# Mutating a nanobody against HypA

The target was the hydrogenase maturation factor HypA from Phycisphaerae.

Target sequence: MHELAIAQQLVELAGEHARRAGARRVTRLNCRIGALRRLESDLMSSAFEIARAGTACEEAELVVECVPIRARCPICAQVFAVADWNWRCPDCAVEGEPLPGGDELELISIDADNELTPGAAEHES

Starting nanobody, numbered sequentially along the chain: DVQLVESGGGLVQPGGSLRLSCAASGDDFIFPSMGWYRQAPGKQRELVATISREGSTEYADSVKGRFTISRDNAKNTVYLQMNSLRPEDTAVYYCNAVYEAYGGVLVHYWGQGTLVTVSS

Structure prediction before any mutation:
């Protein structure tokens, strides 16, 4: 499954960074994911729940920033974001020409701590 | 292993002062950035102040002139002196230390938090 494979990669990478930094628990992953990857939000959430189990990320929240596809209008030369796969320029209604980007898959940061016992743990990331 | 240990929170009257401290215990970690964040009930965690290893500081507008951040690099400890406290400063205050991992990924260490209550 596409979402599961991505979730597994993110969990593995976050765990590696936490381990190198001396942290035992990841509480949040902050990612940028491009719209061209066509990830479904509900599937991504379910995949992350599966992937985090038994890892340093077991209690982690996944935060995803969607990076939009961008296009340039051949008539007015404006750059616009492509929403809902609508490539038409908002001013000229002609199909825009694609610009680079929109395929991002980036782990930007993680939040981590060394809490080992759940009873006294703070609930914030 | 790195642990962040916060102290200094408590109950104080408006106009009062508190000093928070946070010691980062661990072998060889020297953090490029340390700081304080706070979260009031029902609100998002917000920046209060940060300080670099070299002493460069940044403050939230709401605390400028009242709060002072400092650090002792030899003790790997960050402090927040809070003066002229107001009821809106009531929050859980979290120590933050930032480590830049391989590949440019930031790892934010967070402490457990210490409660500051400003009430008459």
């Amino acid at each position: 499954m596409h979402e599961l494979a991505i979730a597994q990669q993110l969990v593995e990478l976050a765990g590696e960074h936490a381990r190198r930094a001396g942290a035992r628990r990841v509480t949040r992953l902050n990612c940028r994911i491009g719209a061209l990857r066509r990830l479904e939000s509900d599937l991504m959430s379910s995949a992350f729940e599966i992937a985090r189990a038994g890892t340093a990320c077991e209690e982690a929240e996944l935060v995803v920033e969607c990076v939009p596809i961008r296009a340039r209008c051949p008539i007015c030369a404006q750059v616009f974001a492509v929403a809902d796969w609508n490539w038409r320029c908002p001013d000229c209604a002609v199909e825009g020409e694609p610009l680079p980007g929109g395929d991002e898959l980036e782990l930007i940061s993680i939040d981590a701590d060394n809490e080992l016992t759940p009873g006294a743990a703070e609930h914030e990331s | 292993d790195v642990q962040l240990v916060e102290s200094g929170g408590g109950l104080v009257q408006p106009g009062g002062s508190l000093r928070l401290s946070c010691a980062a215990s661990g072998d060889d970690f020297i953090f490029p950035s340390m700081g304080w964040y706070r979260q009031a009930p029902g609100k998002q965690r917000e920046l209060v102040a940060t300080i670099s290893r070299e002493g460069s500081t940044e403050y939230a507008d709401s605390v400028k002139g009242r709060f002072t951040i400092s650090r002792d690099n030899a003790k790997n400890t960050v402090y927040l002196q809070m003066n002229s406290l107001r009821p809106e400063d009531t929050a859980v205050y979290y120590c933050n230390a930032v480590y830049e991992a391989y590949g440019g990924v930031l790892v934010h260490y967070w402490g457990q938090g210490t409660l500051v209550t400003v009430s008459s």

All structures and binding effects here were predicted by a model, and experiments might show something different.

1. The first step made two mutations in the binder's CDR3 loop: Y to P at position 102 and L to I at position 106. Y102 had grazed target H17 and R20, while L106 formed backbone hydrogen bonds with target I108 and I110. The variant ranked higher and became the parent sequence. Both new residues kept the old contacts, and binder F29 and V107 lost their packing against target A21, so the contacts did not explain the gain. Proline may have stiffened the loop.

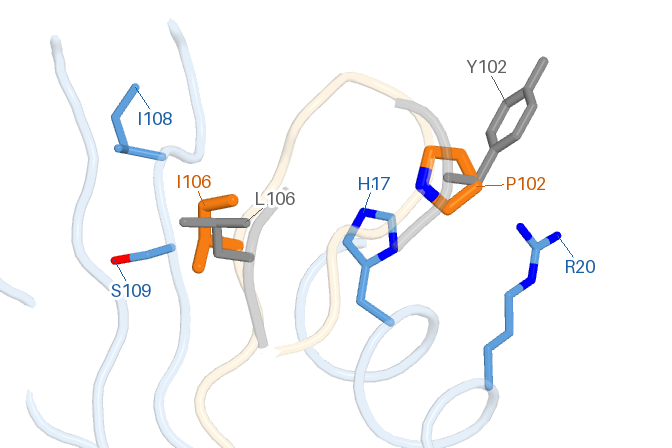
Binder mutations to I106 and P102 near target H17, R20, I108 and S109, with old side chains gray, new ones orange and target residues blue. Dashes in these pictures mark polar contacts in a single prediction; the text goes by what most predictions agree on, which may be fewer bonds.

2. Next came P to Y at position 102, I to L at 106, V to I at 107 and H to N at 108. The first two reversed step 1. V107 had touched target I110, and H108 had lain against target D111 while pairing with the backbone of I110 and A112. This combination ranked lower. N108 kept that pairing and hydrogen-bonded to target D111, and I107 reached target H17, but binder A101 and V105 lost some packing. The reversals alone might account for the decline.

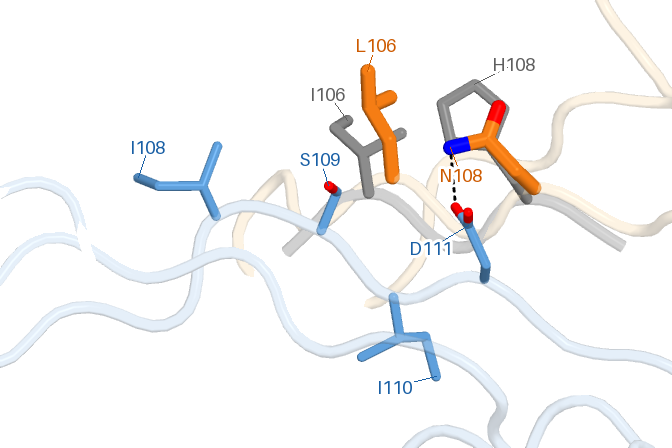
Binder mutations to N108 and L106, beside target I108 through D111.

3. This step combined A to Y at position 101, G to A at 104, I to L at 106 and V to F at 107. A101 had rested on target H17, while the other three lay along the target strand at I108 and I110. The variant came out behind in the prediction. It docked differently, with L106 pairing with target L105 and L107, and both new rings reaching target L13 and H17. The larger side chains may not have fitted the earlier arrangement.

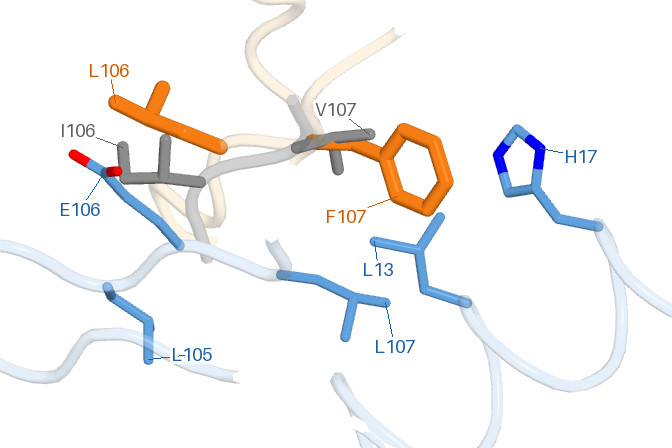
Binder mutations to L106 and F107 near target L13, H17 and L105 through L107, with the old binder laid onto the new pose.

4. The mutations were A to Y at position 101, P to K at 102, G to N at 104 and V to T at 107. A101 and V107 had packed against target H17 and I110 respectively, while P102 and G104 made only glancing contact. The design ranked far lower. No reliable binding arrangement emerged, leaving the cause open, though a polar threonine may have been a poor partner for target I110.

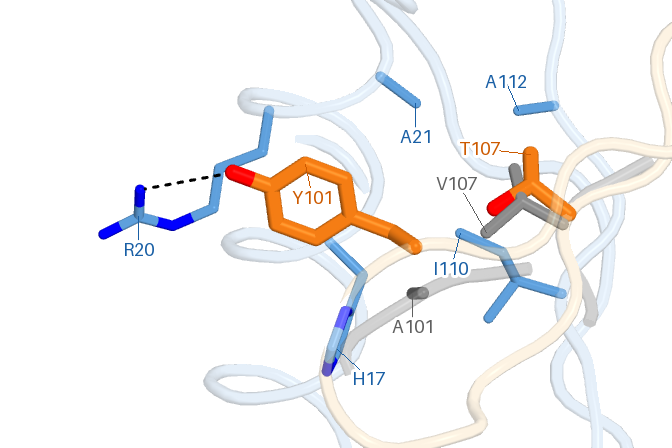
Binder mutations to T107 and Y101, with target H17, R20, A21, I110 and A112.

5. CDR3 received Y to N at position 99, G to Y at 104, V to W at 107 and H to F at 108. Y99 had touched A21 on the target helix, and the others had followed the target strand. The ranking was essentially unchanged, and the parent sequence stayed. In a new pose, N99 had no steady partner, Y104 paired with target A112 and F108 with target I108. These new backbone bonds perhaps offset the lost ones.

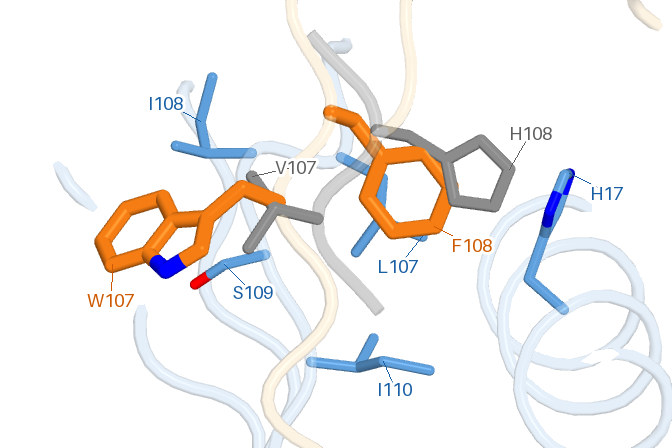
Binder mutations to F108 and W107 near target H17 and L107 through I110, with the old binder laid onto the new pose.

6. A single mutation followed at the end of CDR3, Y to M at position 109. Y109 had packed against target A23 and hydrogen-bonded to target N114 and the G22 backbone. The change was predicted to strengthen binding and was carried forward. M109 gave up those hydrogen bonds and lay against target A23 and A112. A flexible, nonpolar side chain probably suited these alanines better than the tyrosine ring.

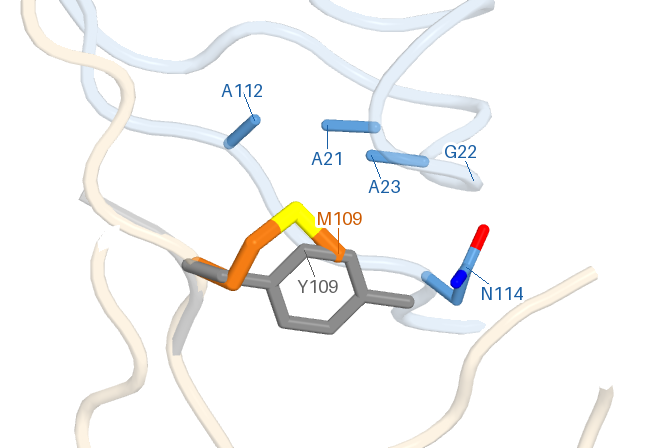
Y to M at binder position 109, among target A21, G22, A23, A112 and N114.

7. This step paired Y to L at position 99 with V to L at 107, where the old residues had touched target A21 and I110 respectively. Predicted binding held about level, and neither mutation was kept. L99 still met target A21, and L107 added target H17 and A21. Leucine seemed to fit both sites, but the extra contacts brought no clear benefit.

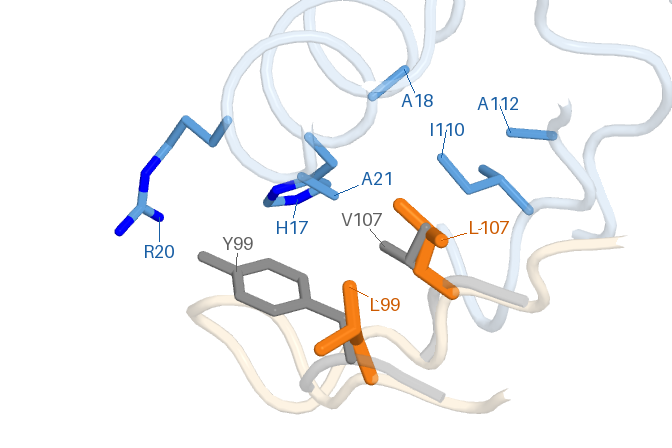
Binder mutations to L107 and L99, near target H17, A21 and I110.

8. The next mutation was V to W at position 105, a CDR3 residue that had packed against both H17 on the target helix and L107 on the target strand. The variant came out far behind in the prediction. W105 retained only the H17 contact, and binder I106 lost its backbone bond to target I108. Tryptophan was probably too bulky to settle between helix and strand.

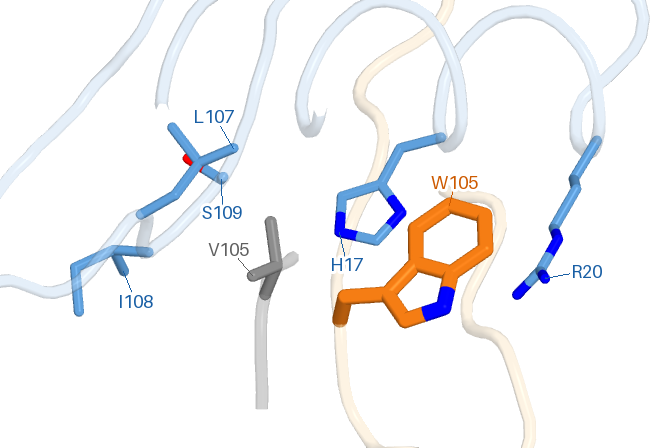
V to W at binder position 105, with target H17, R20 and L107 through S109.

9. H to F at position 108 was then tried alone. H108 had paired with the backbone of target I110 and A112 and leaned on D111. The mutation was predicted to weaken binding greatly. The binder shifted, and F108 packed against target H17 and I110 without that pairing. A nonpolar ring may have preferred this patch to acidic D111, at a cost that the accompanying mutations in step 5 perhaps repaid.

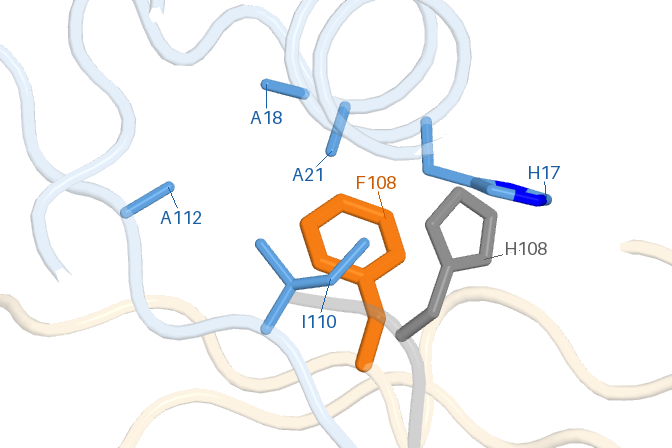
H to F at binder position 108 near target H17, A21, I110 and A112, with the old binder laid onto the new pose.

10. Here I to N at position 106 accompanied V to L at 107. I106 had paired with the backbone of target I108 and I110, and V107 had touched the latter. The pair ranked lower. N106 preserved the backbone bonds and L107 added target H17, A18 and A21, so lost contacts were no explanation. Since L107 had been tolerated in step 7, suspicion fell on asparagine, which favors a strand conformation less than isoleucine does.

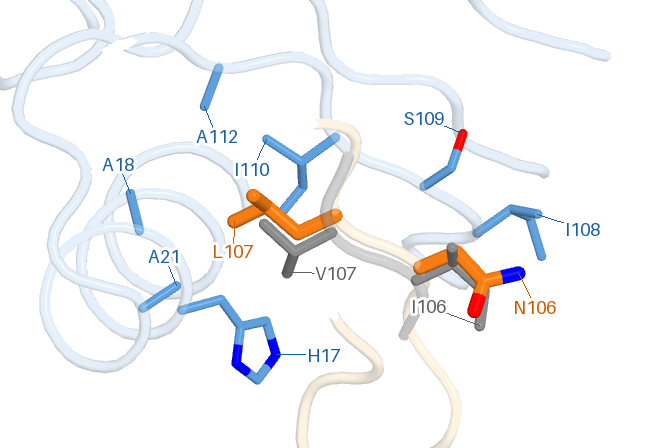
Binder mutations to L107 and N106, with target H17, A18, A21, I108 and I110.

11. This step made I to F at position 106 and H to L at 108. Together, the old residues had hydrogen-bonded along the target backbone at I108, I110 and A112. The prediction put the variant far behind. In an altered pose, neither position kept those bonds: F106 touched target A112 and N114, and L108 touched target H17. Losing the strand pairing was the likely cost.

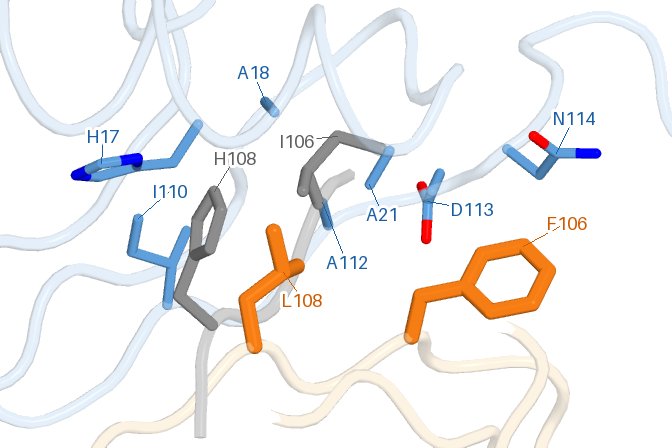
Binder mutations to L108 and F106 near target H17, I110, A112 and N114, with the old binder laid onto the new pose.

12. V to F at position 105 again replaced the valine lying against target H17 and L107. It ranked about the same and was not kept. F105 held both contacts and spread over target I108 through I110, although binder I106 lost its backbone bond to target I108. The broader packing, which tryptophan had not achieved, may have balanced that loss.

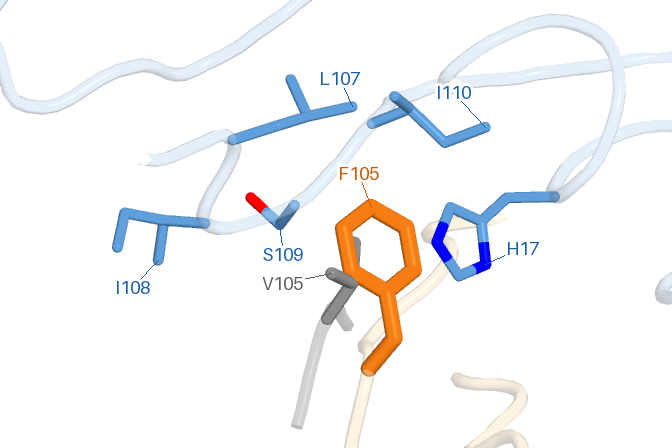
V to F at binder position 105, beside target H17 and L107 through I110.

13. Four mutations came together: Y to R at position 99, A to P at 101, V to T at 107 and M to T at 109. The old residues had covered target H17, A21, A23, I110 and A112. The result ranked far lower, and the binder could not be placed with confidence. Adding polarity against a mostly nonpolar surface was a plausible cause, but no single mutation could be blamed.

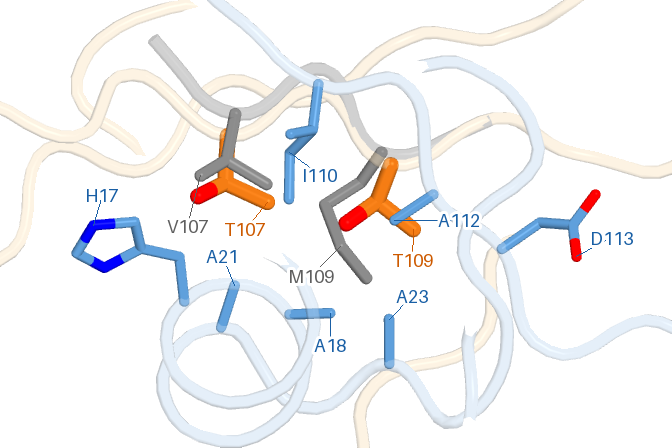
Binder mutations to T107 and T109 near target A21, A23, I110 and A112, with the variant laid onto the earlier pose.

14. This step joined P to W at position 102 with H to L at 108. P102 had brushed target H17 and R20, and H108 had paired with the target strand around D111. The mutations were predicted to weaken binding. W102 found no lasting contact, while L108 paired with target I108 and packed against target L13, H17 and L107. Once more, a hydrophobic residue at binder position 108 seemed to encourage a different pose.

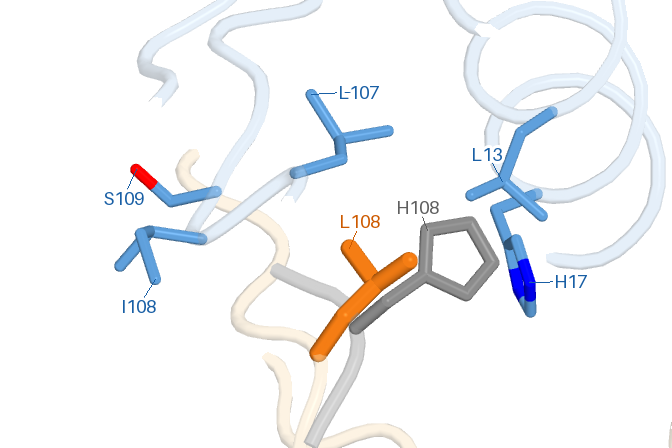
H to L at binder position 108 near target L13, H17, L107 and I108, with the old binder laid onto the new pose.

15. Mutations spanned all three loops: F to I at position 29 in CDR1, R to Y at 53 and T to E at 57 in CDR2, and A to S at 101 in CDR3. Only A101 had held a steady contact, with target H17. The variant came out ahead in the prediction and became the parent sequence. S101 added a hydrogen bond to H17, I29 met target A21, and binder P102 settled against target R20. Y53 and E57 had no steady partners, so a better fit to the helix probably helped, though no mutation was tested alone.

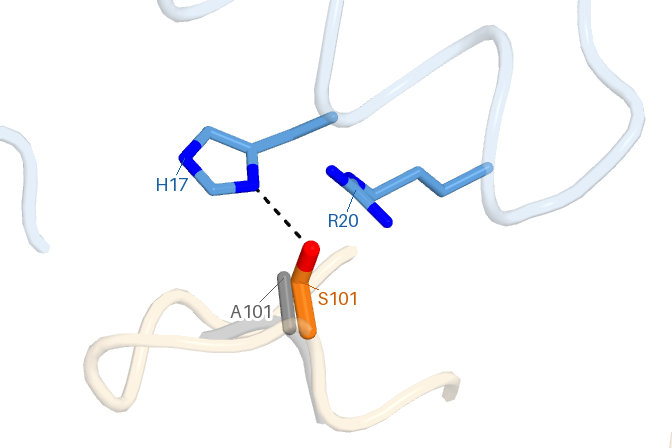
A to S at binder position 101, with target H17 and R20.

16. V to R at position 105 replaced the side chain that still bridged target H17 and L107. This design ranked far lower. With no dependable pose, there were no new contacts to inspect. A long, charged side chain was presumably ill suited to this partly hydrophobic site.

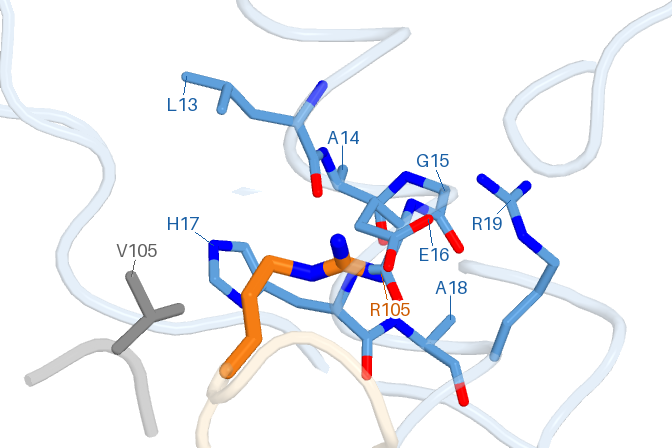
V to R at binder position 105 near target L13 through R19, with the variant laid onto the earlier pose.

17. This step made F to R at position 31 in CDR1, S to G at 101, P to K at 102 and V to A at 105. F31 had skimmed target A21, while the others had engaged target H17, R20 and L107. Binding was predicted to weaken sharply. R31 made no steady contact, G101 lost the hydrogen bond to target H17, and K102, though bonded to H17, brought positive charge near target R20. A105 kept its contacts, but binder D1 lost its salt bridge to target R24 and V2 lost its hydrogen bonds. Repulsion and a looser loop may both have contributed.

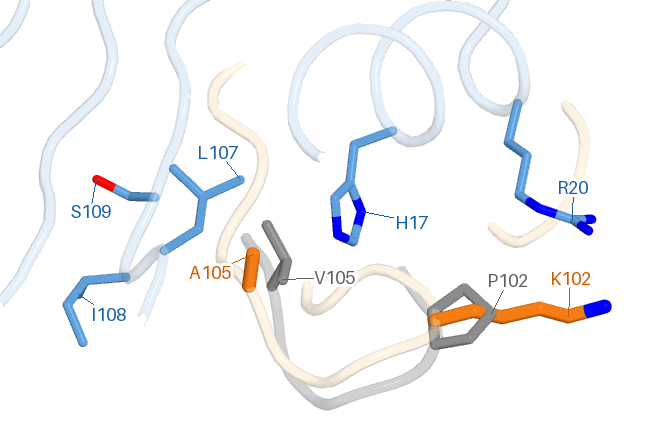
Binder mutations to A105 and K102, with target H17, R20 and L107 through S109.

18. E to K at position 58 reversed the charge of a CDR2 residue that had no stable contact with the target. The ranking hardly moved, and the parent sequence was retained. K58 made no stable contact either, probably lying too far from the interface to matter.

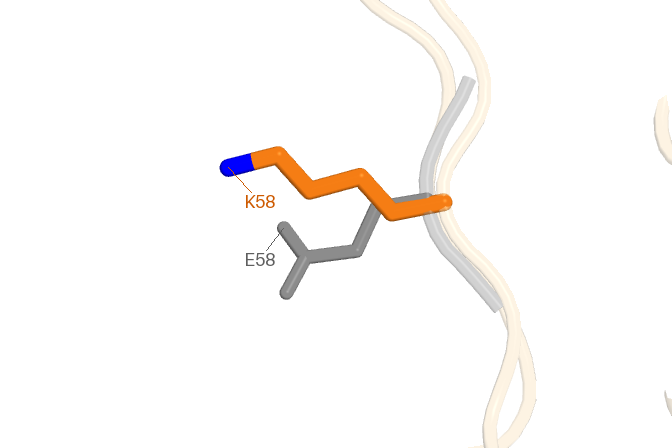
E to K at binder position 58, with no target residue close enough to draw.

The best design was the one from step 15, which also carried the mutations of steps 1 and 6. It ranked far higher than the starting nanobody, and its interface was predicted with confidence.

Final sequence: DVQLVESGGGLVQPGGSLRLSCAASGDDIIFPSMGWYRQAPGKQRELVATISYEGSEEYADSVKGRFTISRDNAKNTVYLQMNSLRPEDTAVYYCNAVYESPGGVIVHMWGQGTLVTVSS

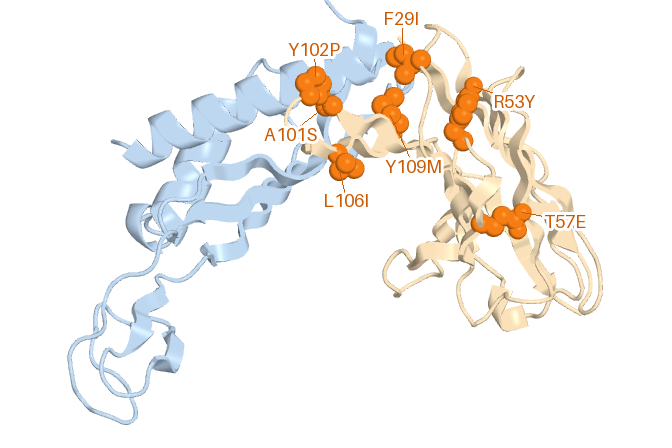
The whole final complex, with the target pale blue, the binder pale orange and side chains that differ from the start as orange spheres.

The predictions favored a binder that paired with the target's strand, using the backbones of I106, H108 and framework W110 to hydrogen-bond to target I108, I110 and A112. Strand-forming isoleucine suited position 106, and histidine suited 108, beside target D111. Around that pairing they favored moderately sized nonpolar side chains: V105 against target H17 and L107, V107 against target I110, and M109 against target A23. The preferred design met the target helix with small, polar S101 at H17, P102 at R20, and I29 and Y99 at A21, while binder D1 and V2 held target R24, G22 and N114.

The clearest things to avoid, according to the predictions, were tryptophan or arginine at binder position 105 and phenylalanine alone at 108. Every variant with a hydrophobic replacement at 108 changed pose, and none came out ahead. Lysine at 102, asparagine at 106 and threonine at 107 also looked unfavorable, but were seen only alongside other mutations.